Biochemist: What is the target, and where does the binder sit?

Structural biologist: It is a gammaproteobacterial ABM domain-containing protein. The site spans helices, strands and loops, mixing charged and aromatic side chains. All structures and binding effects here are computed, with none tested experimentally.

Biochemist: The target sequence is: MLRFLIMFMLSGMIIADDHKIPESFEDCEGRIANYYVAKLTPRGSLEGWYKATEMHREYYQSRGGKVNIYPSLQYRVDEENNTEDKIFRVSSLVVWDSQEAWNEFREFRNNRSEDEAKEDRKEYDAFVAMYDRHNEVTAQRRICLLN

The starting 84-residue minibinder is: SLEELVKEVAEEAFKKNPPKGDADYQVLVRPADADDDDDDNDDDVKSFPIRVELDSDLDDDDDDGEFRKIVGGYRITVRRRRWD

In silico complex, binder last:
Amino acid sequence: MLRFLIMFMLSGMIIADDHKIPESFEDCEGRIANYYVAKLTPRGSLEGWYKATEMHREYYQSRGGKVNIYPSLQYRVDEENNTEDKIFRVSSLVVWDSQEAWNEFREFRNNRSEDEAKEDRKEYDAFVAMYDRHNEVTAQRRICLLN
Amino acid sequence: SLEELVKEVAEEAFKKNPPKGDADYQVLVRPADADDDDDDNDDDVKSFPIRVELDSDLDDDDDDGEFRKIVGGYRITVRRRRWD
């Protein structure tokens, strides 16, 4: 009996502590991100898409959002580990400094006056329209950066 | 047509959970047998933005709720869209 208890305690001590891995996204302690992957629309352009990402960044940052946006080009890698020349997708990684930073912005948005909300909606819709002209989202993910 | 299926599924989603103000949605369309994990190949995914405008000053910023239906060989998902 005593040998069994000692073995159990040693096994428990060997088990890796997974407290840094959240059980859900809401428990994410690091930075969080919204990740958008898209292909260009038939009439879209890289320049138009990139402009949309700039308008997107300006919308949030001009309103005090603690966020950075990283537009990117995605290339496939072939079976020989060579990067293919064709752009496969465009993407943006919208990184908020923390769960709290993102929640604070959502609270700011929810507490706007009706007049402020109307003006903000026009500016929001402007960058969304630019995205809609140039890109078609094919994947969206919410990301917990584990640091 | 796919557009007609998308419209029909979206209308069903709106009936089940009506927006309380202006709302923005994204409709994602995949083959019915597609893996939900969305492997490294998303060539078969199509997306349709839908904006619902009510005669009101309110925005419905709720991002809860997803409606999913399999119809016409497709898996169609209607969810709130926000570029956050």

What does lysine in place of binder Arg79, on strand 4, do?

Structural biologist: It is predicted to be neutral. Either side chain only grazes target Gln140, and the starting design remains the running best.

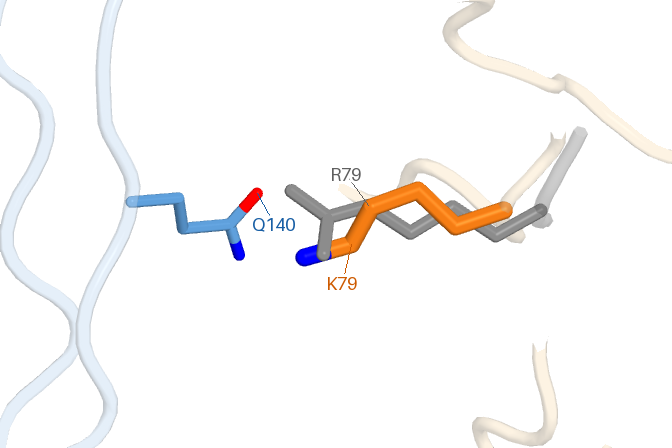
Lysine (new, orange) in place of binder Arg79 (old, gray), with target Gln140 (blue). These views use one predicted model apiece and draw its polar contacts as dashes; the discussion ignores those that don't recur across predictions.

Biochemist: What about glutamate in place of Asp39 and tryptophan in place of Asp61, both in binder loops?

Structural biologist: The pair is predicted to be neutral and is dropped. Position 39 still brushes target Arg141. Position 61 trades its salt bridge with target Arg109 for packing against Arg109 and Tyr124, so gains and losses may cancel.

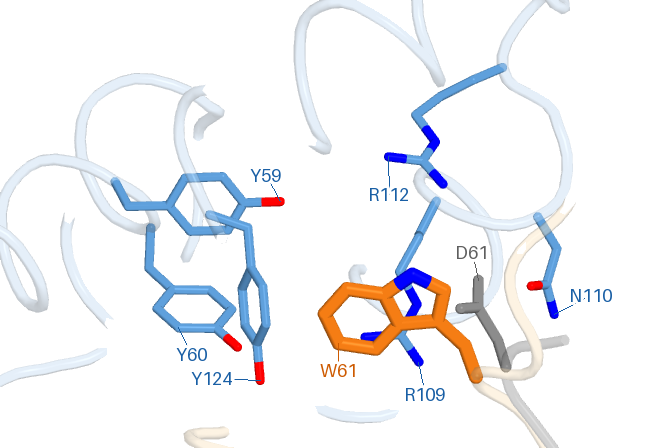
Tryptophan in place of binder Asp61, with target Tyr59, Tyr60, Arg109, Asn110, Arg112 and Tyr124.

Biochemist: And tryptophan in place of Asp22 with glutamate in place of Asp43, also in binder loops?

Structural biologist: Together they are predicted to be beneficial, giving a new running best. Position 22 exchanges a salt bridge with target Arg121 for packing on Arg121 and Tyr124, partners that suit a broad aromatic ring. Binder Glu43 shifts its salt bridge from target Arg89 to Arg76 and rests against Phe88. Neither edit can take the credit alone.

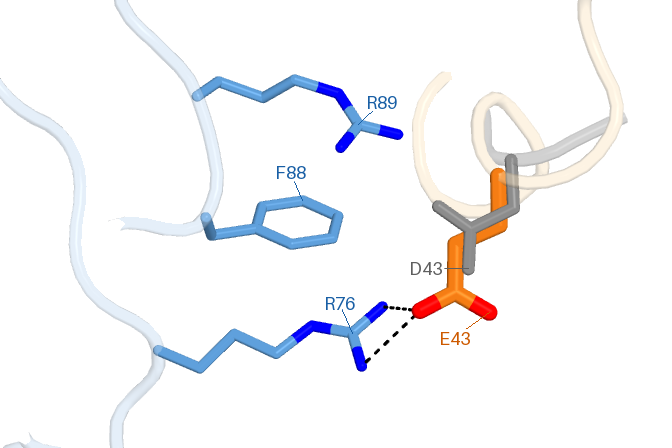
Glutamate in place of binder Asp43, with target Arg76, Phe88 and Arg89.

Biochemist: How does glutamine in place of binder Asp24, on strand 1, fare?

Structural biologist: It is predicted to be strongly deleterious and is discarded. The aspartate only skims target Tyr124 and Val128, yet with glutamine the binder cannot be placed reliably. Such light contacts do not explain the loss.

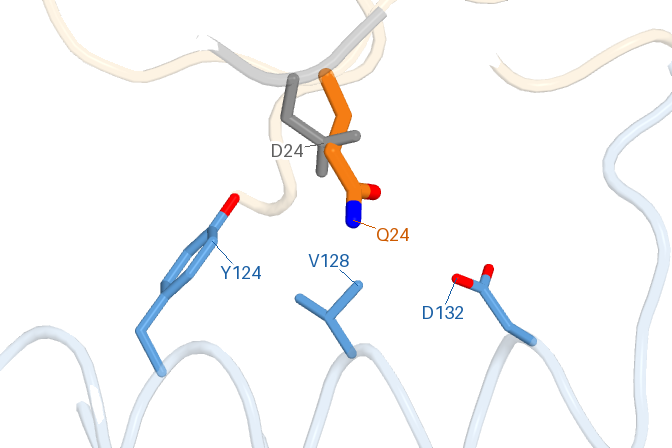
Glutamine in place of binder Asp24, with target Tyr124, Val128 and Asp132.

Biochemist: On binder strand 2, what about asparagine in place of Arg51?

Structural biologist: That is predicted to be deleterious, so arginine stays. It forms a salt bridge with target Asp125, whereas the shorter, uncharged asparagine finds no lasting partner. Binder Asp42 also loses hold of target Thr138.

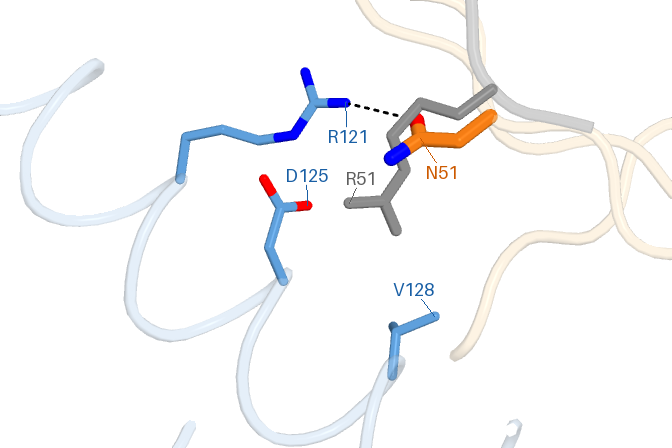
Asparagine in place of binder Arg51, with target Arg121, Asp125 and Val128.

Biochemist: Suppose the binder has glycine in place of Trp22?

Structural biologist: The edit is predicted to be deleterious, and tryptophan is kept. Packing on target Arg121 and Tyr124 gives way to a backbone hydrogen bond with Arg121. The ring probably contributes, though glycine may also loosen the loop.

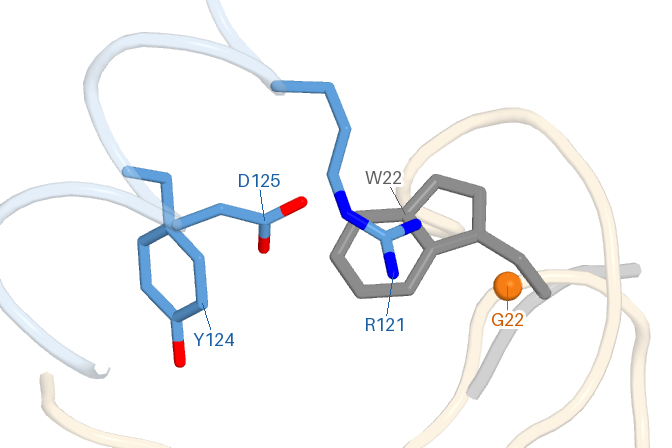
Glycine in place of binder Trp22, with target Arg121, Tyr124 and Asp125.

Biochemist: What comes of arginine in place of binder Lys46, on strand 2?

Structural biologist: It is predicted to be beneficial and joins the running best. Lysine hardly reaches target Glu136, while arginine packs against it and forms a salt bridge. That pairing apparently outweighs the like charge of target Lys39 nearby.

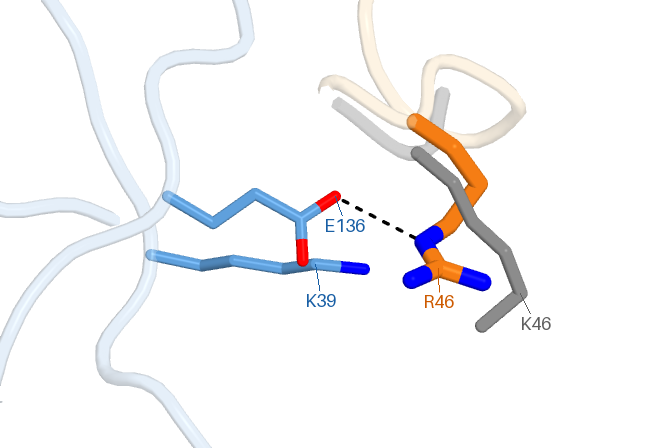
Arginine in place of binder Lys46, with target Lys39 and Glu136.

Biochemist: And tyrosine in place of binder loop residue Asp42?

Structural biologist: This is predicted to be strongly deleterious, so aspartate remains. It forms a salt bridge with target Arg89, and both packs against and hydrogen-bonds to Thr138. Tyrosine keeps only the backbone hydrogen bond to Arg89, suggesting that a compact acid suits this spot.

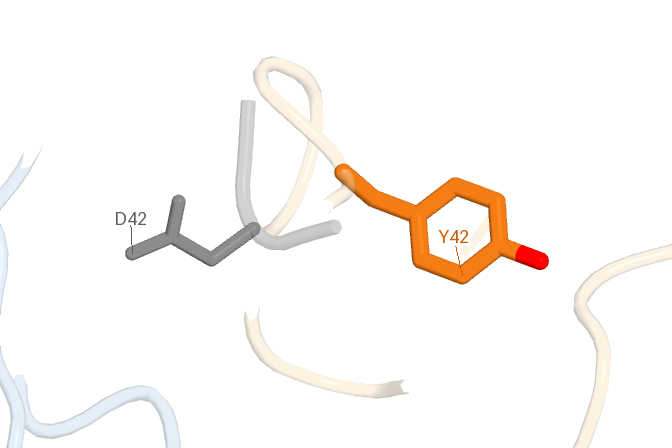
Tyrosine in place of binder Asp42, with the old binder overlaid on the new pose and no target residues drawn.

Biochemist: What does lysine in place of binder Arg51 do?

Structural biologist: It is predicted to be neutral and is not adopted. Arginine now only grazes target Asp125 and Val128, while lysine forms a salt bridge with Asp125. Given the asparagine trial, a long, positive side chain seems to be what counts.

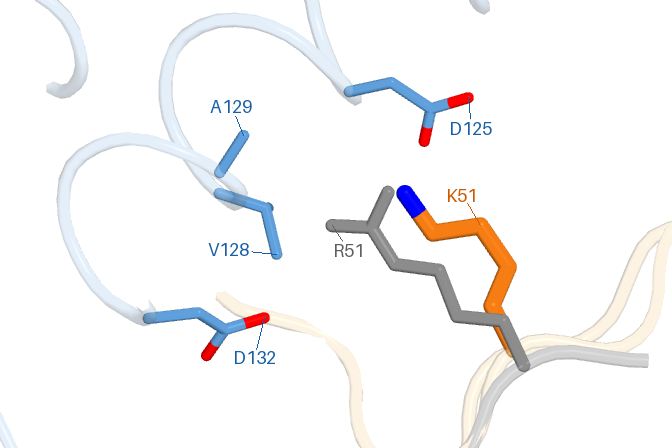
Lysine in place of binder Arg51, with target Asp125, Val128, Ala129 and Asp132.

Biochemist: How about asparagine in place of binder loop residue Asp40?

Structural biologist: The effect is predicted to be neutral, and the running best stands. A salt bridge with target Arg141 fades to a glancing contact, so that bridge appears dispensable.

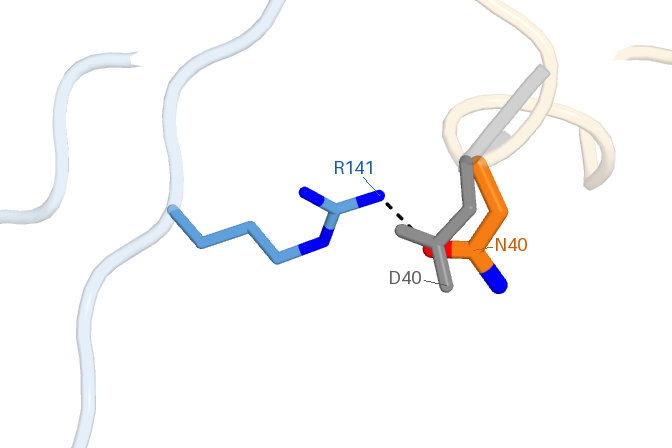
Asparagine in place of binder Asp40, with target Arg141.

Biochemist: And phenylalanine in place of binder Leu28, on strand 1?

Structural biologist: This edit is predicted to be beneficial and is carried forward. Leucine scarcely meets target Val137, whereas the larger ring packs against it, plausibly filling a nonpolar gap. Binder Asp24 also gains packing and a hydrogen bond with target Tyr124, while binder Arg82 and Trp83 lose contacts with that tyrosine.

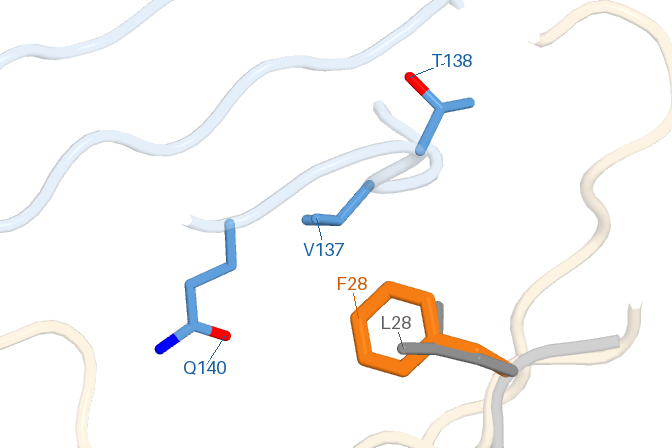
Phenylalanine in place of binder Leu28, with target Val137, Thr138 and Gln140.

Biochemist: In the binder's tail, what about isoleucine in place of Trp83?

Structural biologist: It is predicted to be deleterious and is set aside. Tryptophan packs among target Tyr36, His56, Phe127, Tyr131 and Val137. Isoleucine keeps the tyrosines and phenylalanine and adds Val128, but loses His56 and Val137. It is probably too small to span this aromatic pocket.

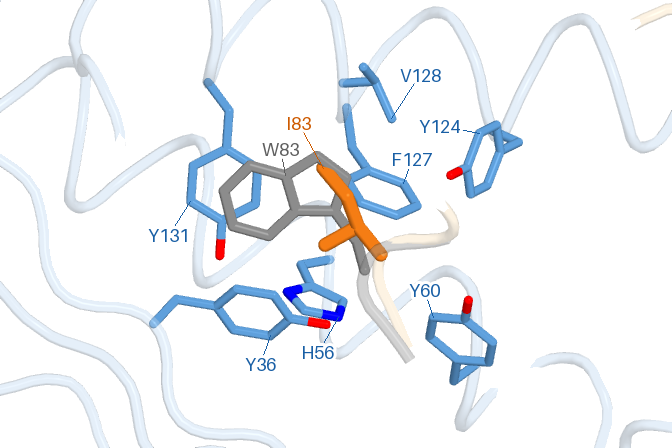
Isoleucine in place of binder Trp83, with target Tyr36, His56, Tyr60, Tyr124, Phe127, Val128 and Tyr131.

Biochemist: What happens with glutamate in place of binder loop residue Asp59?

Structural biologist: It is predicted to be neutral, so aspartate stays. The salt bridge simply moves from target Arg112 to Arg109.

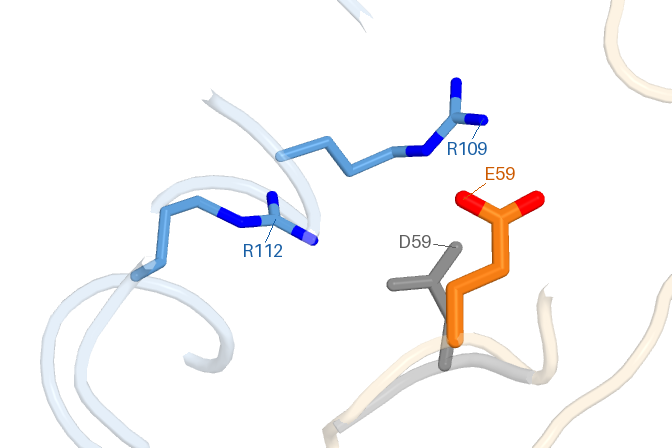
Glutamate in place of binder Asp59, with target Arg109 and Arg112.

Biochemist: And alanine in place of binder Ser47, on strand 2?

Structural biologist: That edit is predicted to be deleterious, and serine is retained. The backbone hydrogen bond to target Glu136 survives, but alanine has no hydroxyl to bond with the backbone of target Val137. Binder Arg46 also stops packing on Glu136, so the hydroxyl may steady this strand.

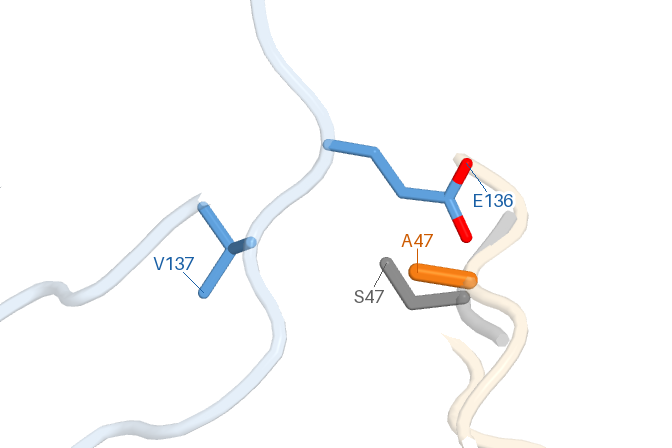
Alanine in place of binder Ser47, with target Glu136 and Val137.

Biochemist: What about tyrosine in place of binder loop residue Asp63, with histidine in place of binder Trp83?

Structural biologist: The combination is predicted to be deleterious and is dropped. Position 63 gives up its salt bridge with target Arg106 and gains nothing stable. Histidine still packs on target His56 and Phe127, but no longer on Tyr36, Tyr131 or Val137. That echoes the isoleucine trial, though either edit could be responsible.

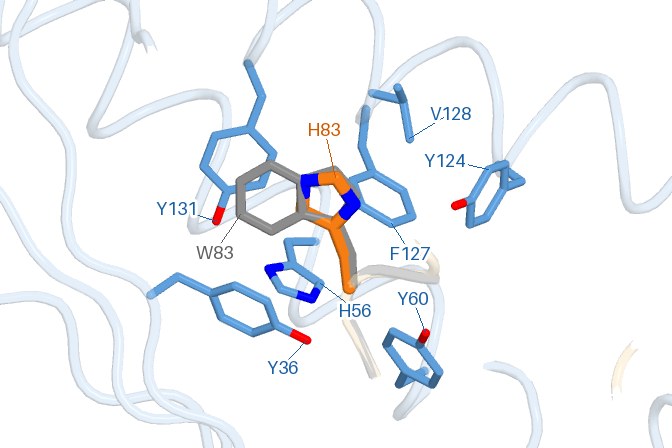
Histidine in place of binder Trp83, with target Tyr36, His56, Tyr60, Tyr124, Phe127, Val128 and Tyr131.

Biochemist: How does leucine in place of binder Gln26, on strand 1, fare?

Structural biologist: It is predicted to be neutral and is not kept. Glutamine has no consistent partner, while leucine packs on target Val137. Perhaps that adds little because binder Phe28 and Trp83 already cover the valine.

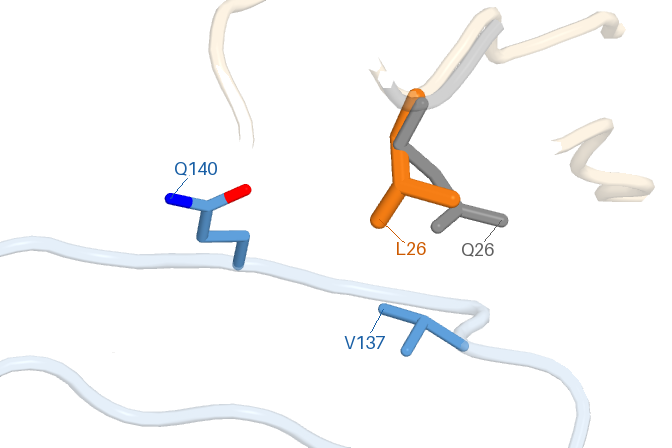
Leucine in place of binder Gln26, with target Val137 and Gln140.

Biochemist: And serine in place of Asp57 with glutamate in place of Asp59, in a binder loop?

Structural biologist: Jointly they are predicted to be neutral, leaving the running best unchanged. Position 57 stops packing on target Lys118, and position 59 loses its salt bridge with target Arg112. New hydrogen bonds from binder Asp40 to target Arg141 and binder Asp62 to target Asn110 may compensate.

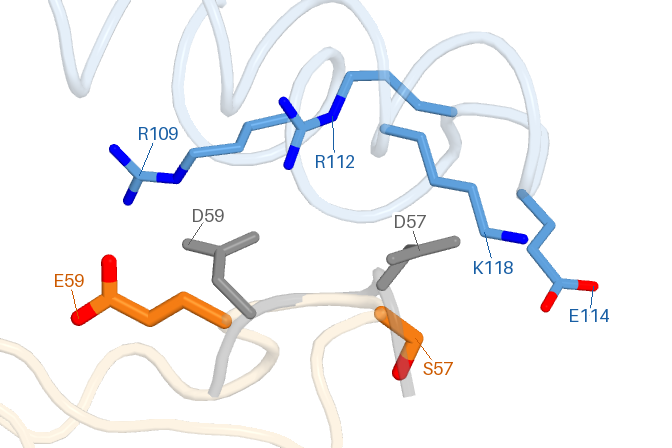
Serine and glutamate in place of binder Asp57 and Asp59, with target Arg109, Arg112, Glu114 and Lys118.

Biochemist: Which design is best overall?

Structural biologist: The one carrying Trp22, Phe28, Glu43 and Arg46. It is predicted to bind far better than the start, with a confidently modeled interface. Its sequence is: SLEELVKEVAEEAFKKNPPKGWADYQVFVRPADADDDDDDNDEDVRSFPIRVELDSDLDDDDDDGEFRKIVGGYRITVRRRRWD

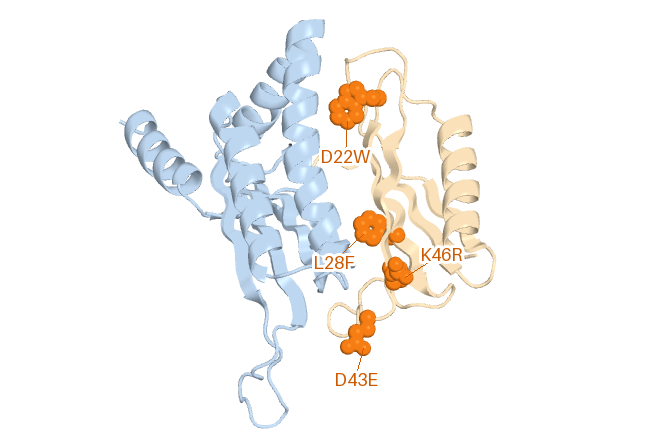
The final complex, with the target pale blue, the binder pale orange and side chains that differ from the start as orange spheres.

Biochemist: So what does this target want from a binder?

Structural biologist: The predictions favor large aromatics at three binder positions: Trp83 in the target's aromatic pocket, Trp22 against target Arg121 and Tyr124, and Phe28 against target Val137. They favor a compact acid at 42 for target Arg89 and Thr138, arginine at 46 for target Glu136, serine at 47 for the target backbone, and arginine or lysine at 51 near target Asp125. Binder Glu43 pairs with target Arg76, though its own contribution is unresolved, and binder Asp40 and Asp59 appear tolerant. The models argue against shrinking either tryptophan, putting tyrosine at 42, removing the hydroxyl at 47 or the charge at 51, and using glutamine in place of binder Asp24.